User: How can a binder grip a surface of small nonpolar side chains and strand backbone, bordered by charges? The target is the IRS-type PTB domain of human Docking protein 3, and the binder is a nanobody.

Target: EVGEFPVVVQRTEAATRCQLKGPALLVLGPDAIQLREAKGTQALYSWPYHFLRKFGSDKGVFSFEAGRRCHSGEGLFAFSTPCAPDLCRAVAGAIARQRERLPEL

Starting nanobody: QVQLQESGGGLVQPGGSLRLSCAASGFTSSNALMSWVRQAPGEGREWVSSIDVENGRTWYADSVKGRFTIARDNVKNTLYLLMDSLKSDDTAVYYCAKVETSSDGNVYQYWGQGTQVTVSS

A model of the two together, with the target as the first chain:
């Protein structure tokens, strides 16, 4: 299972470059974080966990640093959300589950 | 200072309906996202639904699409969650939350105390 989290995209250089702003939905898949608009099932962006340099939460903001291989390009993405600690734990959990699968492959 | 107060929870049979309310006191910014988030015993928080205060756009978790409706009454400064076709899996404490960006650029989060919804026969 994966999680869905309401967010407000914070203004960062990377977000501005990607024309990302305002309310959106972060969806955690088994291998990647996706950002989606309210309607439709297509992701605006997808960030594979393998390509994230770091992530964390602080004071209601969840953030991660995307690496060069991400389609978004590299940089910091930050999201304000009422569920920031839960989102951060869910991402950590998803990465842990992915690592378990990778050794089996 | 924004304060959020939920109400409307209770015991309901499967297939039943409830309307949750979240009264907001104090001034509120239109540059904000209001949300319903639920937590079942022994589980993490699960986002349910959100509404963009400024433009009225809504989002729903897949688990509640078609059954729940989020709405806001600007006159009463009240957020609603209309829940239909309730299932036992919907049993949880439901929280109202608000994320707003103030004029200084800082982001603030506010939470209510929660209201219990129990779906059982």
């Amino acid at each position: 299972e994966v999680g869905e989290f309401p967010v407000v995209v914070q203004r960062t250089e990377a977000a501005t470059r990607c024309q990302l702003k305002g309310p959106a939905l972060l969806v955690l898949g088994p291998d990647a974080i996706q950002l989606r608009e309210a309607k439709g099932t297509q992701a605006l962006y997808s960030w594979p966990y393998h390509f994230l340099r770091k992530f964390g939460s602080d004071k209601g903001v969840f953030s991660f640093e995307a690496g060069r291989r991400c389609h978004s390009g590299e940089g910091l993405f930050a999201f304000s959300t009422p569920c920031a600690p839960d989102l951060c734990r869910a991402v950590a959990g998803a990465i842990a589950r992915q690592r378990e699968r990778l050794p089996e492959l | 200072q924004v304060q959020l107060q939920e109400s409307g929870g209770g015991l309901v049979q499967p297939g039943g309906s409830l309307r949750l309310s979240c009264a907001a006191s104090g001034f509120t910014s239109s540059n904000a996202l209001m949300s319903w988030v639920r937590q079942a015993p022994g589980e993490g928080r699960e986002w349910v639904s959100s509404i963009d205060v400024e433009n009225g756009r809504t989002w729903y978790a897949d688990s509640v699409k078609g059954r729940f409706t989020i709405a806001r009454d600007n006159v009463k400064n009240t957020l609603y969650l209309l829940m239909d076709s309730l299932k036992s899996d919907d049993t949880a404490v439901y929280y109202c939350a608000k994320v707003e960006t103030s004029s200084d650029g800082n982001v603030y989060q506010y939470w209510g105390q929660g209201t219990q919804v129990t779906v059982s026969s």

Reply: It has to cover nonpolar surface while compensating any polar groups it takes out of water. Every structure and outcome here is computed, with no measured affinity behind it. The starting nanobody has no reliably predicted pose. Numbering runs sequentially along each chain, without an antibody scheme.

User: Does L33W with E54D strengthen the binder's hold?

Reply: Yes, predicted binding strengthens greatly, making this the running best. In CDR1, W33 lies against target P6, V7, P23, L25 and A38 and hydrogen-bonds to the V7 backbone. In CDR2, D54 forms a salt bridge with target K39. A broad ring with an NH donor plausibly suits this patch, but either substitution could drive the gain.

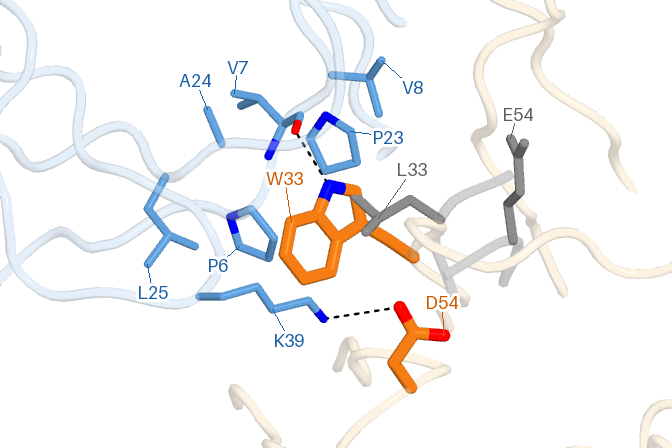
L33W and E54D near target P6, V7, P23, L25 and K39, with old side chains gray, new ones orange and target residues blue. The close-ups each come from a single predicted structure, whose polar contacts are dashed; a bond that most other predictions lack is treated as absent in the text.

User: Does W33L with V99T reduce binding?

Reply: Yes, it reduces predicted binding. L33 touches target P6, V8 and P23 but gives up L25, A38 and the backbone hydrogen bond. In CDR3, V99 touches target V8, S80 and P82, whereas T99 keeps only S80. The pose shifts, and poorer nonpolar coverage may explain the loss.

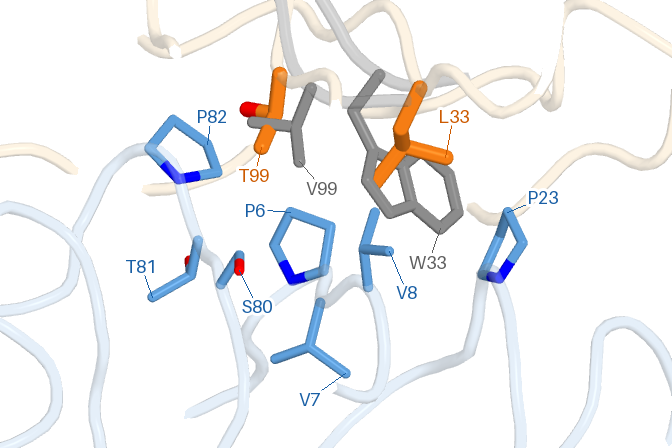
W33L and V99T near target P6, V8, P23 and S80.

User: Is the V99F, Q109L design better, worse or the same as the running best?

Reply: Worse, in the prediction. F99 reaches the same target residues as valine despite its bulk. In CDR3, Q109 hydrogen-bonds to target S80 and the G60 backbone, while L109 merely rests against P82. Lost hydrogen bonds or crowding by the ring could be responsible.

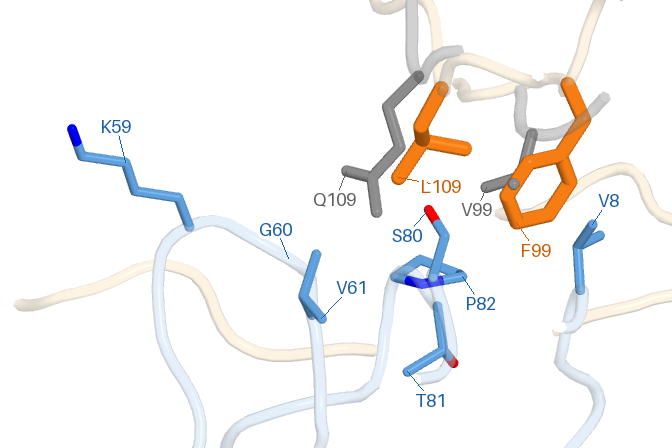
V99F and Q109L beside target V8, G60, S80 and P82.

User: Is the binder improved by W33Y with Q109S?

Reply: It appears not; predicted binding worsens. Y33 stays on the nonpolar patch, hydrogen-bonding to the target backbone at A24 instead of V7. S109, probably too short to replace glutamine, makes no lasting contact. Binder D52 and D54 also lose their salt bridges to target K39.

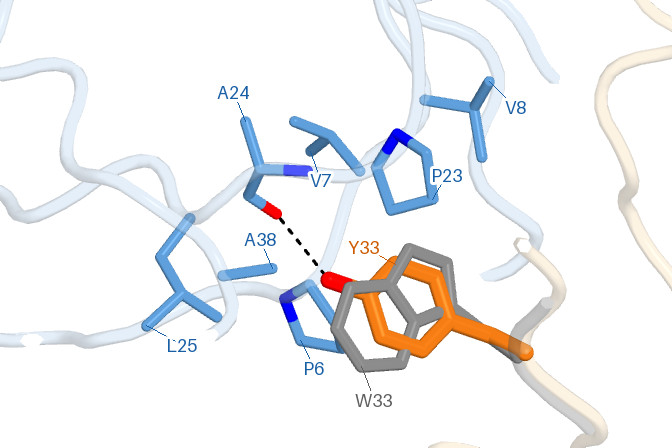
W33Y among target P6, V7, P23 and A24.

User: Would W33L with V99I be a step backward?

Reply: Probably, though the predicted decline is uncertain. L33 touches target P6, V7 and V8 but lacks tryptophan's reach and hydrogen-bond donor. I99 keeps target V8 and S80 and trades P82 for T81, which apparently does not compensate.

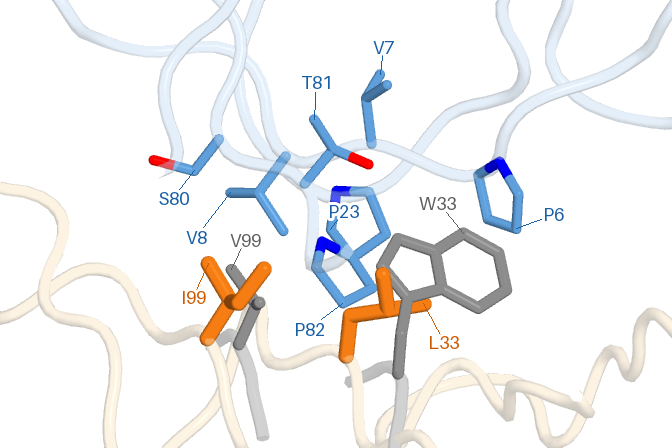
W33L and V99I near target P6, V8, S80 and T81.

User: Does A32W with S35L strengthen binding?

Reply: No, predicted binding gets much weaker, and no dependable pose emerges. In the running best, binder A32 has no steady target partner and S35 touches target P82. Enlarging these CDR1 residues might disturb the loop or crowd the interface, but there are no new contacts to judge by.

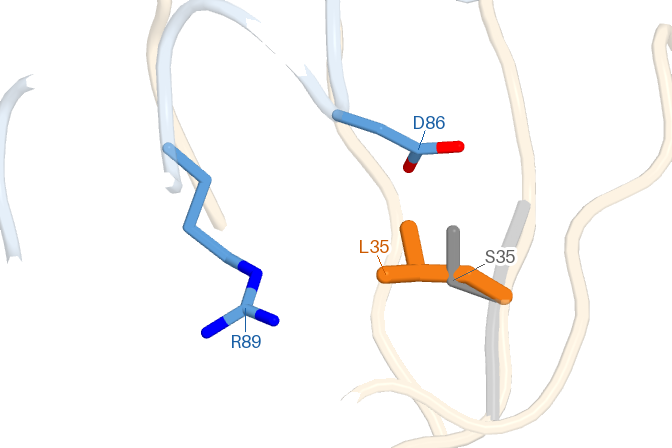
S35L near target D86 and R89, with the old binder laid onto the new pose.

User: Does D52Q with Q109E reduce binding?

Reply: Yes, sharply in the prediction, leaving the binder's placement uncertain. D52Q removes a charge that pairs with target K39. Q109E puts a carboxylate, which cannot donate hydrogen bonds, where an amide engages target G60 and S80. Either could be costly.

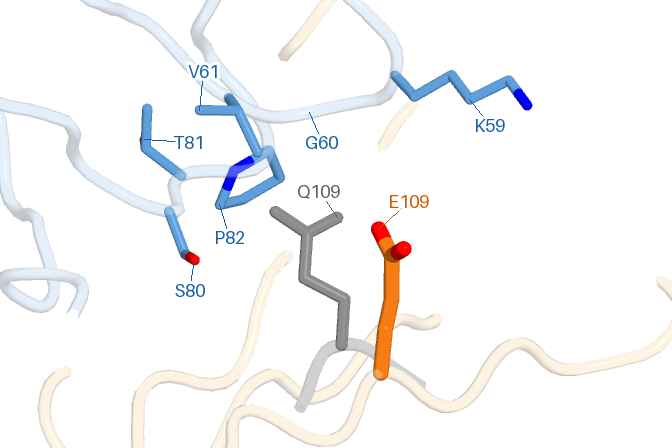
Q109E near target K59, G60 and S80.

User: Is W59K with G105W better, worse or the same?

Reply: About the same in predicted binding, so neither is kept. Binder K59 replaces tryptophan's hydrogen bond to target E4 with a salt bridge and still touches P6 and L25. Binder G105 only grazes target R11, while W105 meets K21. Losses elsewhere, including binder D52's salt bridge, may offset these additions.

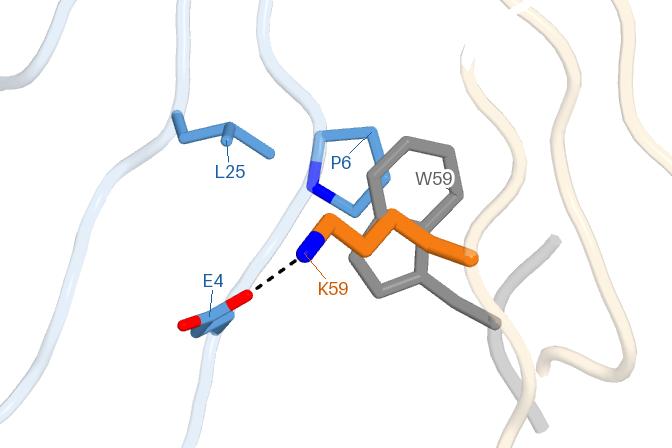
W59K beside target E4, P6 and L25.

User: Is the binder improved by W33L with Q109I?

Reply: It appears not; predicted binding worsens greatly, with no trustworthy pose. Neither new side chain can reproduce the old hydrogen bonds to target V7, G60 and S80, and leucine offers less surface than tryptophan. This pair cannot show which loss matters more.

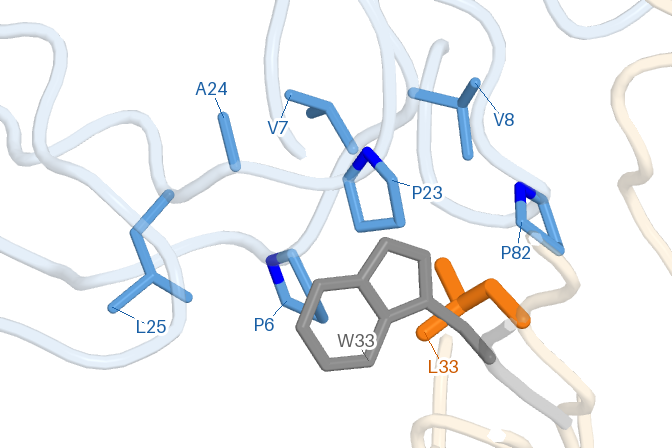
W33L near target P6, V7, P23 and L25.

User: Would D52F with Q109I be a step backward?

Reply: No, a large predicted step forward, and both enter the running best. F52 exchanges the salt bridge with target K39 for packing against P23, A38 and K39, plausibly using lysine's hydrocarbon stem. I109 replaces glutamine's hydrogen bonds with packing against target G60, S80 and T81. Those polar links are therefore dispensable here, and Q109I appears in both a large loss and a large gain.

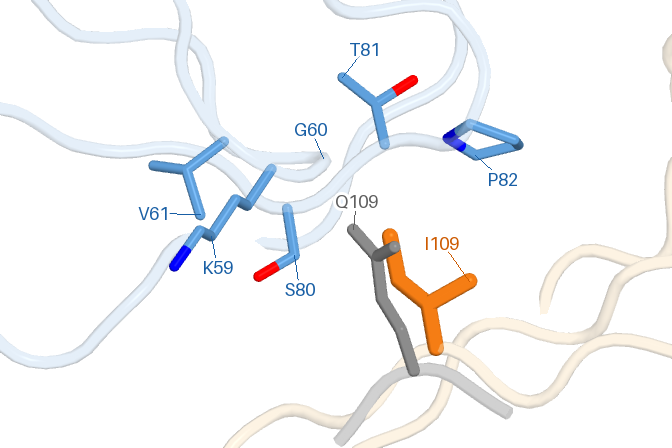
Q109I beside target G60, S80 and T81.

User: Does W33I with I109T strengthen the hold?

Reply: No, predicted binding stays roughly where it is, and the running best stands. I33 touches target P6, V7 and V8 without the backbone hydrogen bond, and T109 loses isoleucine's steady contacts. The contacts do not explain why this costs so little.

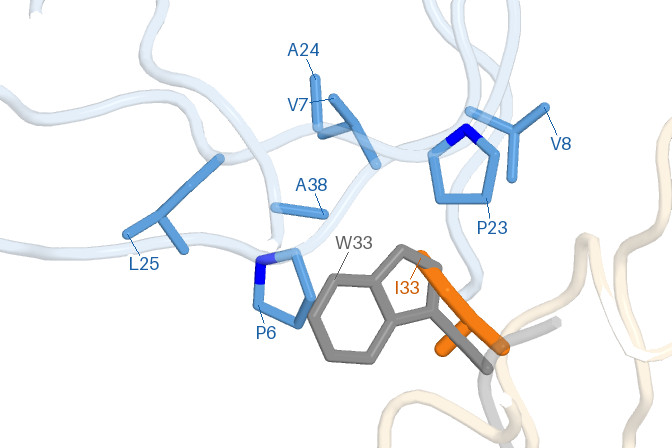
W33I among target P6, V7, V8 and L25.

User: Does V107M with I109M reduce binding?

Reply: No, predicted binding holds, though neither is carried forward. In CDR3, M107 keeps valine's contacts with target V8 and Q10 and swaps S80 for V9. M109 adds target P82 to isoleucine's partners. Longer nonpolar chains seem to rearrange the packing without improving it.

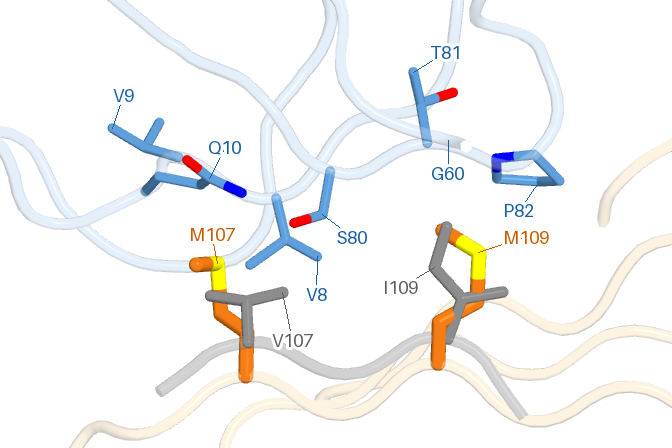
V107M and I109M near target V8, Q10, G60 and P82.

User: How does W33Y with F52Y compare with the running best?

Reply: About the same by prediction, so W33 and F52 stay. Y33 again moves the hydrogen bond from target V7 to A24, and Y52 keeps phenylalanine's contacts with target P23, A38 and K39. Similar rings appear to do similar work.

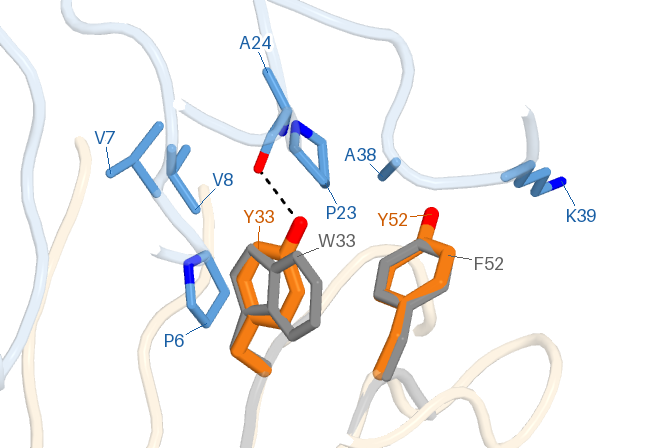
W33Y and F52Y near target P23, A24, A38 and K39.

User: Is the binder improved by D54Y with V107N?

Reply: It appears so, slightly, and this predicted gain makes it the running best. Y54 still rests against target K39 but forfeits the salt bridge. N107 loses valine's contact with target Q10, keeps V8 and S80, and adds hydrogen bonds to S80 and the V8 and V9 backbone. An amide both donates and accepts, which may suit exposed strand backbone, although its contribution is not isolated.

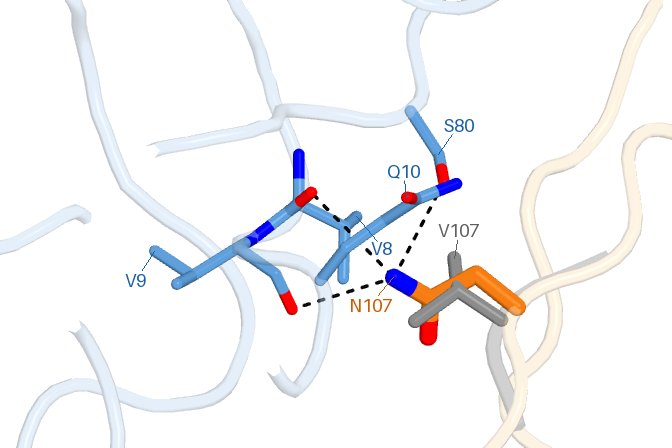
V107N beside target V8, V9, Q10 and S80.

User: Would W33L with F52Y be a step backward?

Reply: Yes, predicted binding worsens. L33 retains only target P6, losing L25 and the V7 hydrogen bond. Y52 leaves target K39, reaches P6 and hydrogen-bonds to the V7 and A24 backbone. That apparently cannot offset the lost packing, which includes binder W47 and S50 against target P6.

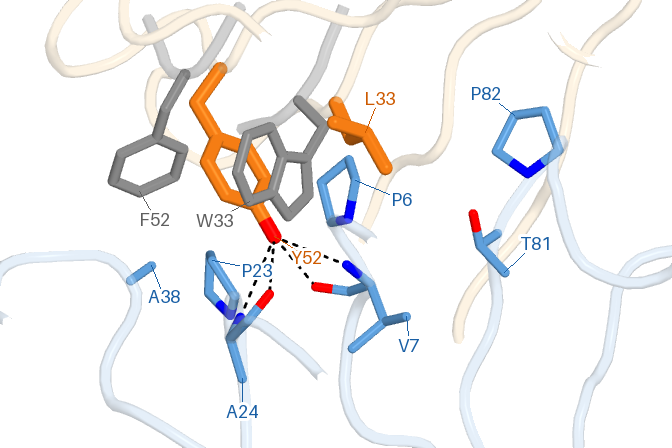
W33L and F52Y near target P6, V7, A24 and A38.

User: Does W33L with Y54S strengthen binding?

Reply: No, predicted binding is roughly unchanged, and neither is adopted. L33 loses the hydrogen bond and target L25 but touches P6, V7 and T81, while S54 lets go of target K39. A new salt bridge from binder R57 to target E4, and binder F52 reaching target P6, may compensate.

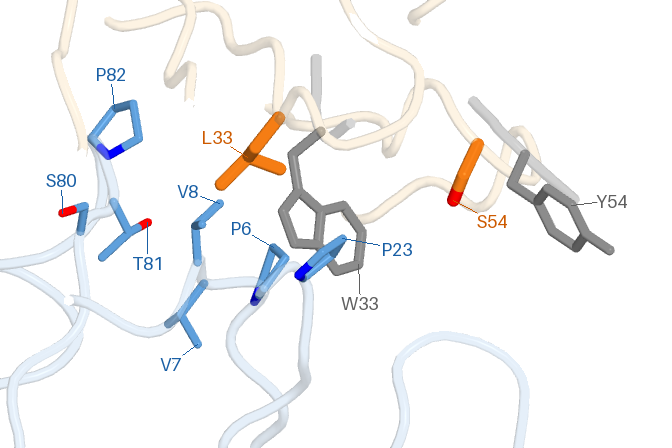
W33L and Y54S with target P6, V7, P23 and T81.

User: Which design is best overall?

Reply: The one carrying L33W, D52F, E54Y, V107N and Q109I relative to the start. It is predicted to bind far better, with a confidently modelled interface.

Final nanobody: QVQLQESGGGLVQPGGSLRLSCAASGFTSSNAWMSWVRQAPGEGREWVSSIFVYNGRTWYADSVKGRFTIARDNVKNTLYLLMDSLKSDDTAVYYCAKVETSSDGNNYIYWGQGTQVTVSS

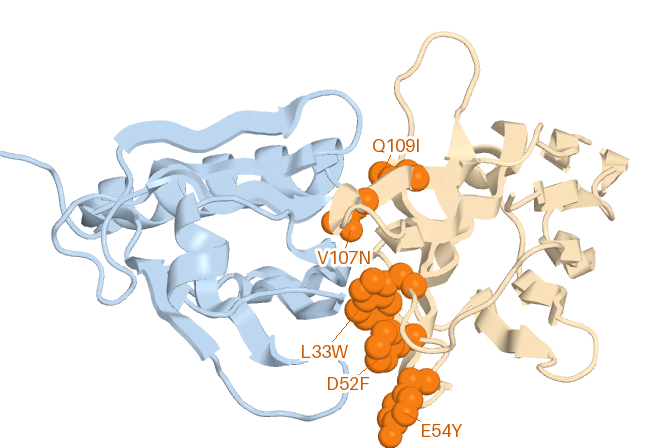
The final complex, with the target pale blue, the binder pale orange and side chains that differ from the start as orange spheres.

User: What does this target want from a binder?

Reply: The predictions favor aromatic side chains at binder positions 33 and 52, covering target P6, P23, L25, A38 and K39, with W33 also bonding to the V7 backbone. In CDR3 they favor valine at 99 against target V8, a nonpolar residue such as isoleucine or methionine at 109 against target G60, T81 and P82, and, tentatively, asparagine at 107 along the target strand. Around these, binder W59 engages target E4 and L25, while framework W47 and W111 cover target P6, C83 and P82. Salt bridges to target K39 appear optional.

The predictions discourage enlarging binder positions 32 and 35 together, combining D52Q with Q109E, and replacing V99. Leucine at 33 usually accompanies weaker predicted binding, though some designs tolerate leucine or isoleucine there. Because the substitutions come in pairs, each preference is an inference that may depend on the surrounding residues.